Walking a Three-Helix Minibinder Across a Mixed Greasy and Charged Site

The target is a CoA-binding protein from a Gemmatimonadales bacterium, and the site poses a mixed chemical problem. Its centre is greasy, with Val40, Tyr43, Ala135, Val136 and Phe140 of the target offering nonpolar surface. Around these sit charged groups: Arg11, Arg132, Asp131, Asp137 and Glu34. A binder has to cover the first group without leaving the second poorly matched.

Target sequence: MARWAPVPPDRSRLAEILRSAHRIAVVGLSRKPERPSHGVAAYLQRAGYTIIPVHPVAGVTLGERVHPDLRSAAAGGPIDIVNIFRRSEHVPALLDAMLEVNPALVWMQQGIRHSDVARRLEAAGIAVVMDRCLAVDHQFLGS

The starting binder is a 63-residue minibinder with three helices. Phe8, Leu9 and Asn12 on helix 1 lie against target Val136, while Phe15, in the loop that follows, sits among Gly39, Val40, Tyr43, Cys133 and Ala135. On helix 2, Tyr29 reaches Arg132, Val136 and Asp137, and Leu33 rests on Phe140.

Starting design: MLEFIYKFLKQNSQFFKDEEGFLRAMQTYNKYLAGISDEEFKKYEKIIKKLIKKAMKKRRKKQ

Predicted starting complex, target first:
């Protein structure tokens, strides 16, 4: 039986993915400026990424139309990175859409981990990072 | 390295919900960037918690 454990990409590989990425879907992006999801997405937007908010409540966040799900977000073009701000128990509901969208990277933010979902994504060739902050790593990867 | 990582995360404290989030980030990034094991990190945890408490208090005043 093959051992199923997530293996985060090294710094060199992450830097390459982040440099080549253009569109980041942020799942669970809050419209409240004080929430970490909003600050992280705003940072990434200022860094030059197109932010695609994904949230069940319609509207506009950071000047971008909010999409109800990942499939809707992908209709406007490829999603290079899926950045997840949903609690760990809600991550499995995203798996089928993430496999279909086929990003280069799925990034689960601080406190969000799901080993089984990570294993399945990696088996499909999708890099996974869990329990880290994309905005923090983005800043470190420029050194 | 501990001080460098602390100063860096302090400048990015808006990405952490609360003191626990900041502490978790310290543990994660010290392991990731400096190779500090969870066991070794525990030796510094009390000092780090005091620094984080001070940093988060300052953040609230600036907001």
């Amino acid at each position: 039986m093959a051992r199923w454990a997530p293996v985060p990409p090294d710094r060199s590989r992450l830097a390459e993915i982040l440099r080549s990425a253009h569109r980041i879907a942020v799942v669970g992006l809050s419209r409240k400026p004080e929430r970490p999801s909003h600050g992280v997405a705003a940072y990434l937007q200022r860094a030059g990424y197109t932010i695609i908010p994904v949230h069940p409540v319609a509207g506009v966040t950071l000047g971008e139309r909010v999409h109800p799900d990942l499939r809707s977000a992908a209709a406007g073009g490829p999603i290079d990175i899926v950045n997840i701000f949903r609690r760990s128990e809600h991550v499995p509901a995203l798996l089928d859409a993430m496999l279909e969208v086929n990003p280069a990277l799925v990034w689960m933010q601080q406190g969000i981990r799901h080993s089984d979902v990570a294993r399945r994504l990696e088996a499909a060739g999708i890099a996974v990072v869990m329990d880290r902050c994309l905005a923090v790593d983005h800043q470190f990867l420029g050194s | 390295m501990l001080e460098f990582i602390y100063k860096f995360l302090k400048q990015n404290s808006q990405f952490f919900k609360d003191e626990e989030g900041f502490l978790r980030a310290m543990q994660t990034y010290n392991k990731y960037l400096a190779g500090i094991s969870d066991e070794e990190f525990k030796k510094y945890e009390k000092i780090i918690k005091k620094l984080i408490k001070k940093a988060m208090k300052k953040r609230r005043k600036k907001q």

Every structure and every outcome here is computed: a structure prediction model scored how well each interface holds together, and nothing was tested in the lab. Each trial changes the working design, meaning the best one so far.

Trial 1. The mutations are Tyr6→Glu, Gly21→Ser and Leu51→Glu. Together they are computed to be neutral, so the working design stays as it is. Tyr6 and Leu51 have no steady contact with the target before or after. At the start of helix 2, residue 21 bonds to target Gln110 through its own backbone, and Ser keeps that bond. Probably little changes because the new side chains add no contact of their own.

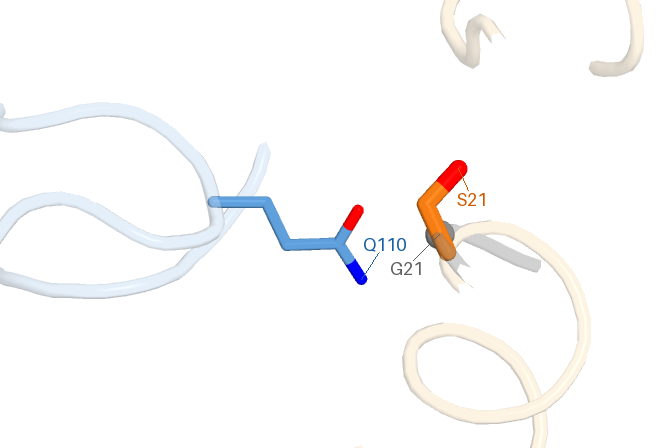
Gly21→Ser near target Gln110, with the old side chain gray, the new one orange and the target's residues blue. Throughout, dashed lines are the polar contacts of just the one model drawn; some don't hold up in repeat predictions, and the text doesn't count them.

Trial 2. Gly21→Gln, Met26→Leu and Tyr32→Glu are tried together, and the result is a better predicted binder, which becomes the working design. Gln21 now uses its side chain to hydrogen-bond to the backbone of target Gln110. On helix 2, Tyr32 had rested on target Arg132; Glu32 forms a salt bridge with it instead. Residue 26 touches nothing steadily in either form. Opposite charges pairing at Arg132 may contribute, but the three mutations are not separated.

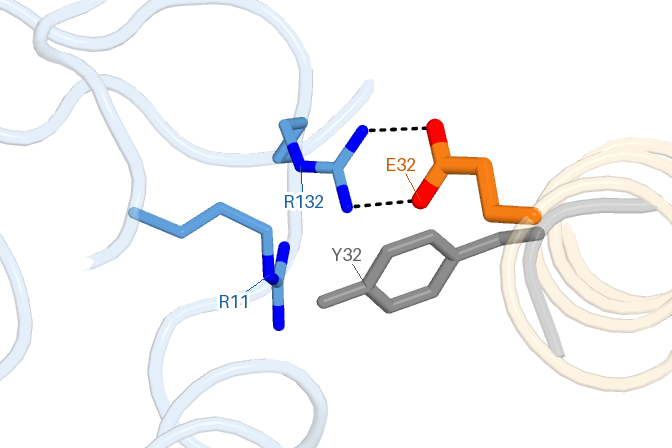
Tyr32→Glu near target Arg11 and Arg132, with the old binder laid onto the new pose.

Trial 3. Here Phe8→Leu and Phe16→Ile trim two aromatic side chains. The pair is computed to be strongly unfavorable, and the working design is kept. Before the change, Phe8 on helix 1 covers target Val136 and Phe140, and Phe16 in the loop covers Gln110 and Val136. Afterwards the model finds no dependable docked arrangement, so there are no new contacts to read. A likely reason is the loss of broad aromatic surface, though either mutation could be responsible.

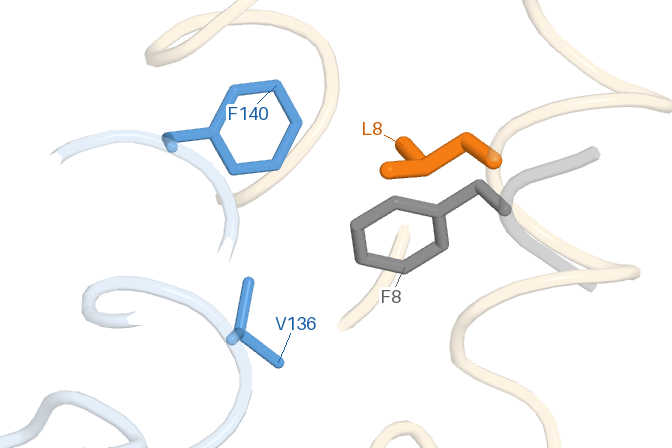
Phe8→Leu near target Val136 and Phe140.

Trial 4. Lys17→Arg, Tyr29→Arg and Leu33→Glu make a poorer predicted binder, and none is carried forward. Residue 17 only grazes target Pro36 in both versions. Tyr29, in the middle of helix 2, had hydrogen-bonded to target Arg132 and Asp137 while lying over Val136 and Phe140. Arg29 keeps a link to Asp137, now a salt bridge, but sits near Arg11 and Arg132. Glu33 gains a salt bridge with Arg11 and still touches Phe140. Repulsion between like charges around residue 29 may outweigh that gain.

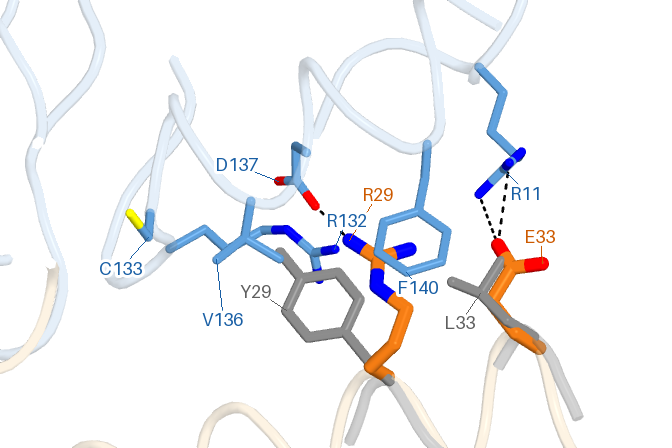
Tyr29→Arg and Leu33→Glu near target Arg11, Arg132, Asp137 and Phe140.

Trial 5. Gln21→Arg is combined with Tyr29→Glu. This is a far poorer predicted binder, and the working design stands. Gln21 had bonded to the backbone of target Gln110, and Tyr29 had joined polar contacts to Arg132 and Asp137 with cover over Val136 and Phe140. No trustworthy pose remains to show what replaces them. Glu29 would bring negative charge toward Asp137, a plausible problem, but the share owed to Arg21 is unknown.

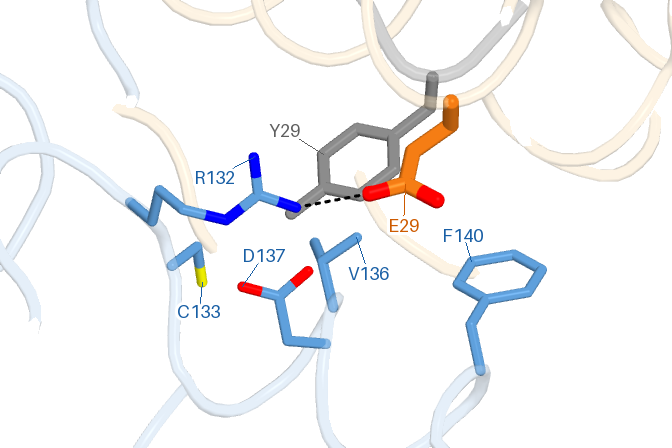
Tyr29→Glu near target Arg132, Val136, Asp137 and Phe140.

Trial 6. The mutations Phe4→Ile and Phe16→Pro remove an aromatic ring from helix 1 and another from the loop. Their combination is computed to be strongly unfavorable, so it is dropped. Phe4 had rested on target Phe140, and Phe16 on Gln110 and Val136. The variant's placement on the target is too uncertain to interpret. Pro is smaller than Phe and stiffens the chain, which may disturb the loop, but Phe4→Ile cannot be cleared.

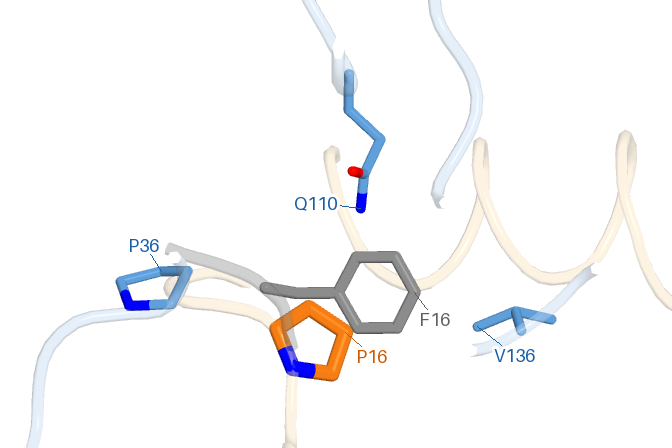
Phe16→Pro near target Pro36, Gln110 and Val136, with the variant laid onto the earlier design's pose.

Trial 7. A single mutation, Lys58→Glu, reverses a charge on helix 3. It is computed to make almost no difference, and the working design is unchanged. Neither Lys58 nor Glu58 has a steady contact with the target. That probably explains the result: a charge far from any partner has little to act on.

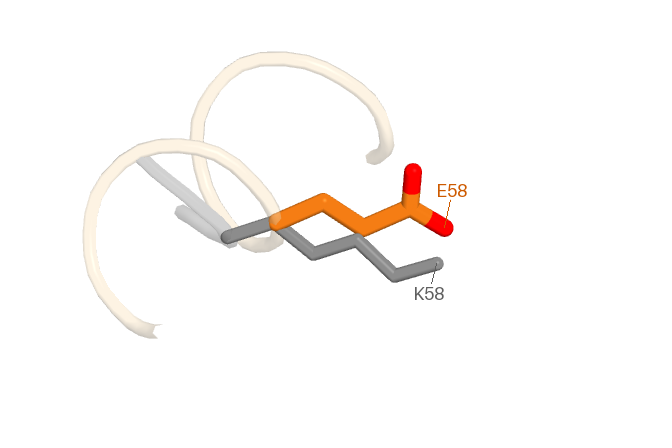
Lys58→Glu on helix 3, with no target residue close enough to be drawn.

Trial 8. Tyr29→Ile is tested alone and is computed to be unfavorable; Tyr29 therefore stays. Ile29 still covers target Val136 and Phe140, but the hydrogen bonds to Arg132 and Asp137 are gone, along with the packing against those two residues. Because nothing else was mutated, the predicted loss belongs to this substitution. The simplest inference is that a purely greasy side chain cannot replace the polar half of Tyr's job.

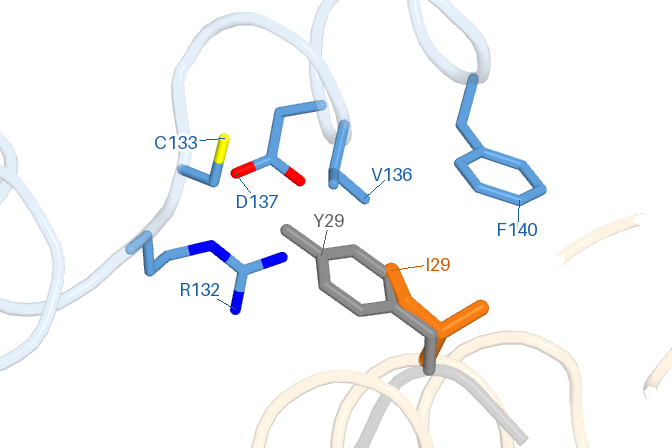
Tyr29→Ile near target Arg132, Val136, Asp137 and Phe140.

Trial 9. Thr28→Arg and Leu33→Glu place two charged residues on helix 2. The pair is a better predicted binder and becomes the working design. Thr28 had scarcely met target Arg132. Arg28 forms a salt bridge with Asp131, also hydrogen-bonds to its backbone, and lies along Arg132 despite the like charge. Leu33 had rested on Phe140; Glu33 keeps that contact and adds a salt bridge with Arg11. Complementary charge probably helps, although the contributions of the two mutations remain mixed.

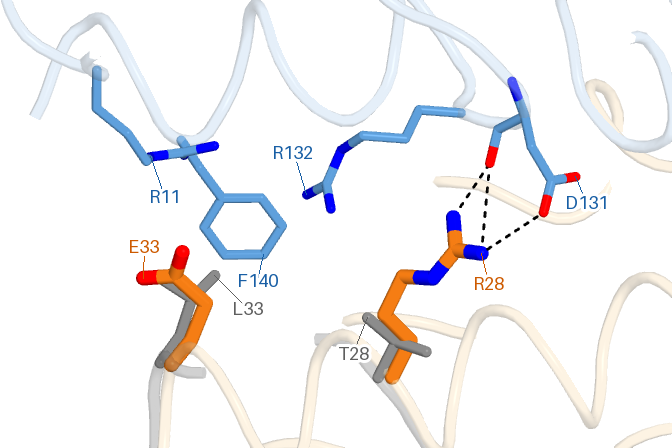
Thr28→Arg and Leu33→Glu near target Arg11, Asp131, Arg132 and Phe140.

Trial 10. Next come Tyr29→Leu and Gln63→Lys, which together give a far poorer predicted binder. The working design does not change. Leu29 keeps the greasy contacts with target Val136 and Phe140 but loses the hydrogen bonds to Arg132 and Asp137. Lys63, at the binder's tail, no longer rests on Glu34. Nearby, Arg28 switches its salt bridge from Asp131 to Asp137. Losing Tyr's polar group is again a reasonable suspect, with Lys63 a possible accomplice.

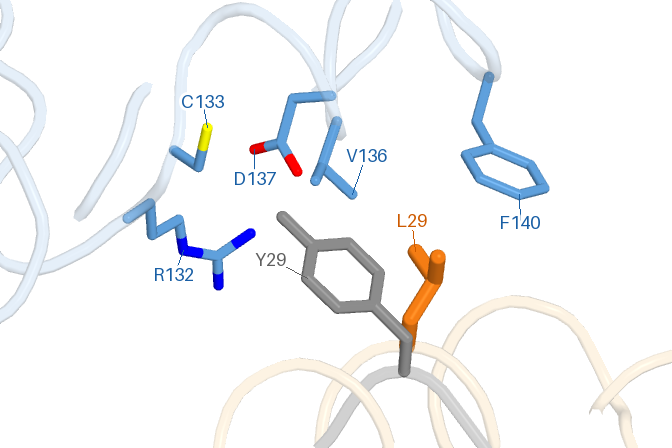
Tyr29→Leu near target Arg132, Val136, Asp137 and Phe140.

Trial 11. Phe4→Ile, Arg24→Lys and Tyr29→Val are computed to be unfavorable as a set, and the working design is retained. Ile4 loses the contact that Phe4 made with target Phe140. Lys24 gives up a glancing touch on Asp131. Val29 reaches only Phe140, and the salt bridge between Glu32 and Arg132 disappears as well. Smaller side chains at residues 4 and 29 plausibly leave surface uncovered, but the set does not say which matters most.

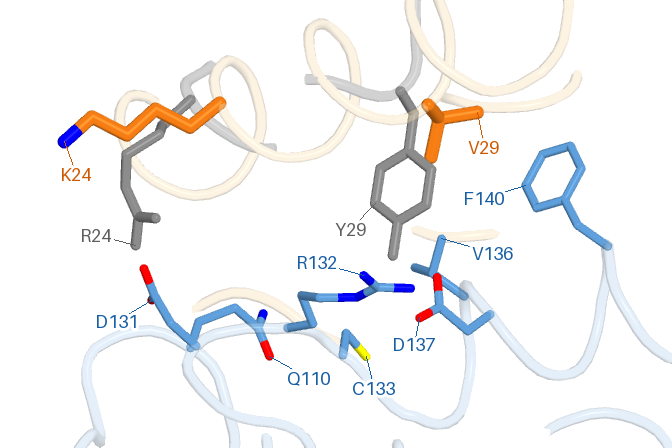
Tyr29→Val and Arg24→Lys near target Gln110, Asp131, Arg132, Asp137 and Phe140.

Trial 12. Phe8→Tyr, Asn12→Gln and Glu33→Pro are introduced together. The outcome is a far poorer predicted binder, and all three are set aside. Tyr8 just brushes target Phe140 and leaves Val136. Gln12 keeps its hydrogen bond to Gln139 but also comes away from Val136. Pro33 still touches Phe140, yet has no charge to pair with Arg11. Reduced cover over Val136 may be part of the cause; the mutations cannot be ranked.

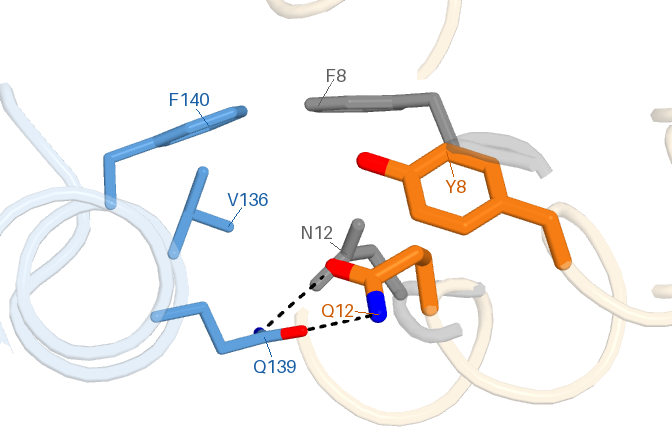
Asn12→Gln and Phe8→Tyr near target Val136, Gln139 and Phe140.

Trial 13. Gln11→Leu, alone on helix 1, is computed to be about neutral, and the working design is left as it was. Both side chains only skim target Gln139. With so slight a contact, exchanging a polar side chain for a greasy one probably has little to gain or lose.

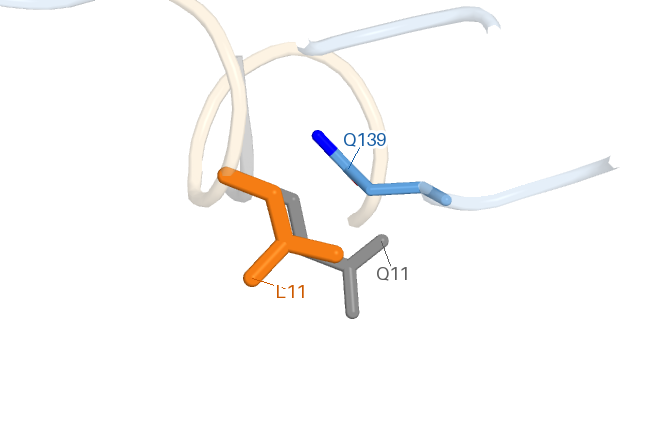
Gln11→Leu near target Gln139.

Trial 14. The mutations Phe15→Pro, Phe16→Ile and Arg24→Lys fall in the loop and on helix 2. They are computed to be strongly unfavorable together, and none is kept. Phe15 had filled the pocket lined by target Gly39, Val40, Tyr43, Cys133 and Ala135, while Phe16 had rested on Gln110. The model cannot place this variant reliably. Loss of the large Phe15 ring from a greasy pocket is a sensible guess, not an isolated effect.

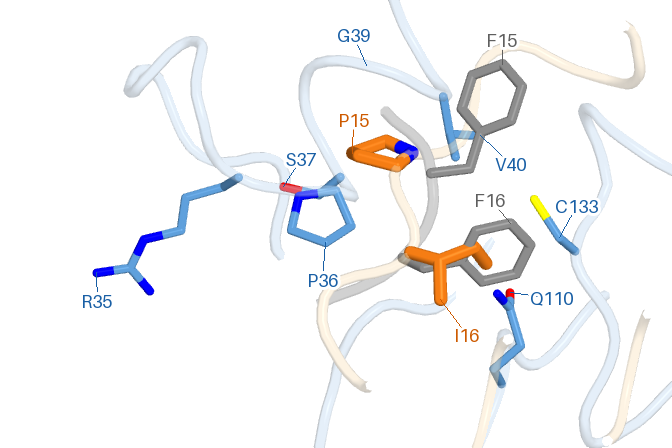
Phe15→Pro and Phe16→Ile near target Pro36, Gly39, Val40, Gln110 and Cys133, with the variant laid onto the earlier design's pose.

Trial 15. Lys17→Glu, Glu32→Trp and Glu33→Asp form the next set, a far poorer predicted binder that leaves the working design in place. Glu32 had paired with target Arg132, and Glu33 with Arg11. Lys17 had hardly met Pro36. With no settled pose, the new contacts are unknown. Trp32 carries no charge to answer Arg132, which may hurt, but Asp33 and Glu17 confuse the picture.

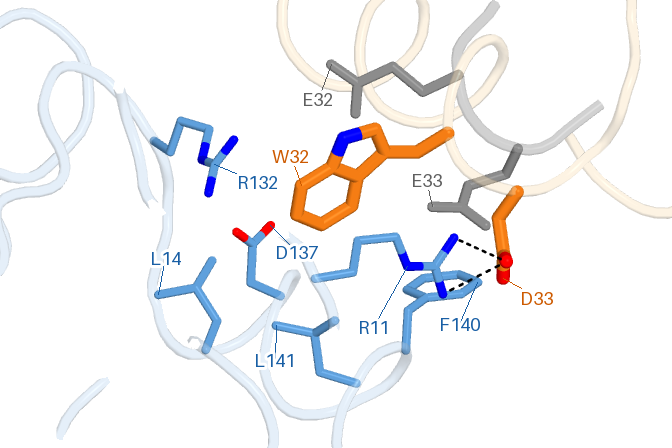
Glu32→Trp and Glu33→Asp near target Arg11, Arg132, Asp137 and Phe140.

Trial 16. Arg59→Trp stands alone on helix 3. It is a better predicted binder, so Trp59 enters the working design. Arg59 had lightly touched target Glu34; Trp59 lightly touches both Pro33 and Glu34. The gain belongs to this mutation, but such faint contacts explain it only in part. Trp's broad aromatic surface near Pro33 is one possible contribution.

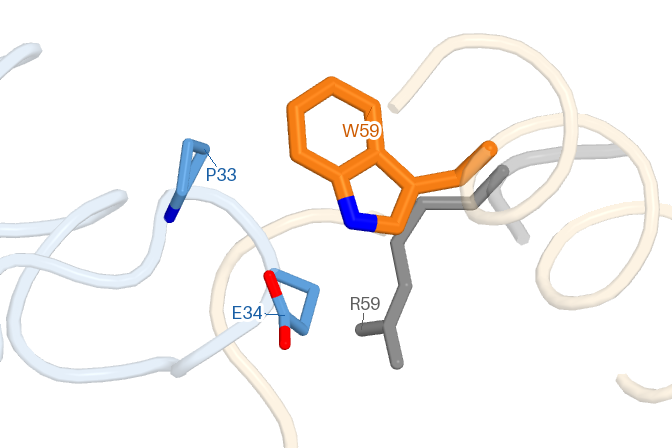
Arg59→Trp near target Pro33 and Glu34.

Trial 17. Phe15→Trp and Glu33→Asn are paired, and the result is computed to be strongly unfavorable. The working design keeps Phe15 and Glu33. Trp15 touches the same target residues as Phe15: Gly39, Val40, Tyr43, Cys133, Ala135 and Val136. Asn33 still meets Phe140 but loses the salt bridge with Arg11. That lost charge pairing is the visible deficit, yet it may not account for so large a drop, and Trp15 could also contribute.

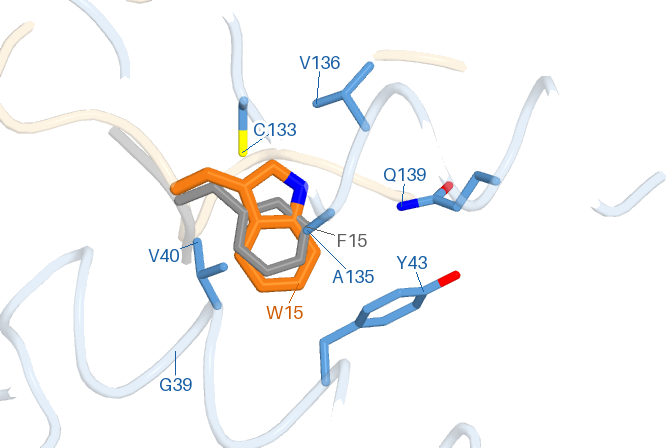
Phe15→Trp near target Gly39, Val40, Tyr43, Cys133, Ala135 and Val136.

Trial 18. Phe8→Lys, Gln21→Arg and Glu32→Val are tried as a set. They make a far poorer predicted binder, and the working design stays. Phe8 had covered target Val136, Gln21 had bonded to the backbone of Gln110, and Glu32 had paired with Arg132. The variant has no reliable pose. Placing a charged Lys against greasy Val136 is a likely fault, though the other two mutations may matter too.

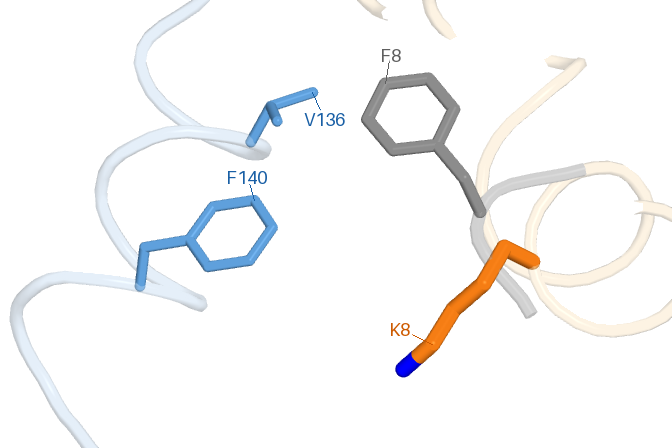
Phe8→Lys near target Val136 and Phe140, with the variant laid onto the earlier design's pose.

The best design overall is therefore the one reached in Trial 16, a far better predicted binder than the starting design. It carries Gly21→Gln, Met26→Leu, Thr28→Arg, Tyr32→Glu, Leu33→Glu and Arg59→Trp.

Final design: MLEFIYKFLKQNSQFFKDEEQFLRALQRYNKEEAGISDEEFKKYEKIIKKLIKKAMKKWRKKQ

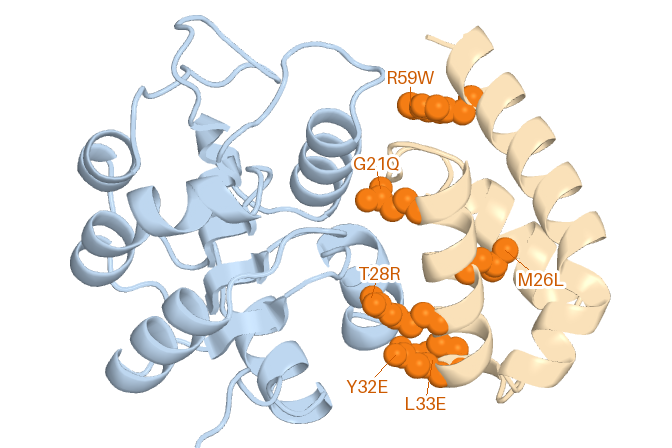
The whole final complex, with the target pale blue, the binder pale orange, and the side chains that differ from the start shown as orange spheres.

What this target wants from a binder

The predictions favor an aromatic core inside a charged frame. Phe8 and Phe16 cover target Val136 and Gln110, and Phe15 fills the pocket around Val40 and Tyr43. Every replacement tried at these three positions accompanies a large predicted loss, though always alongside other mutations. Phe4, over Phe140, also seems worth keeping, with the same doubt.

Tyr29 has the clearest case. It needs an aromatic ring with a polar end, to cover Val136 and Phe140 while bonding to Arg132 and Asp137. Ile alone is unfavorable there, and Arg, Glu, Leu and Val all appear in losing sets.

Around the core, the predictions favor charge matched to the target: Arg28 toward Asp131, Glu32 toward Arg132, and Glu33 toward Arg11. Glu33 also appears in one losing set, beside Tyr29→Arg, so it does not guarantee a gain. At residue 21, Gln suits the backbone of Gln110, while Arg appears only in losing sets. On helix 3, Trp59 is favored on its own evidence, even though its contacts are faint.

What to avoid is shrinking the aromatic residues, putting charge against the greasy centre, or removing the charges that pair with Arg11 and Arg132. Positions that scarcely meet the target, such as 11 and 58, offer little predicted return.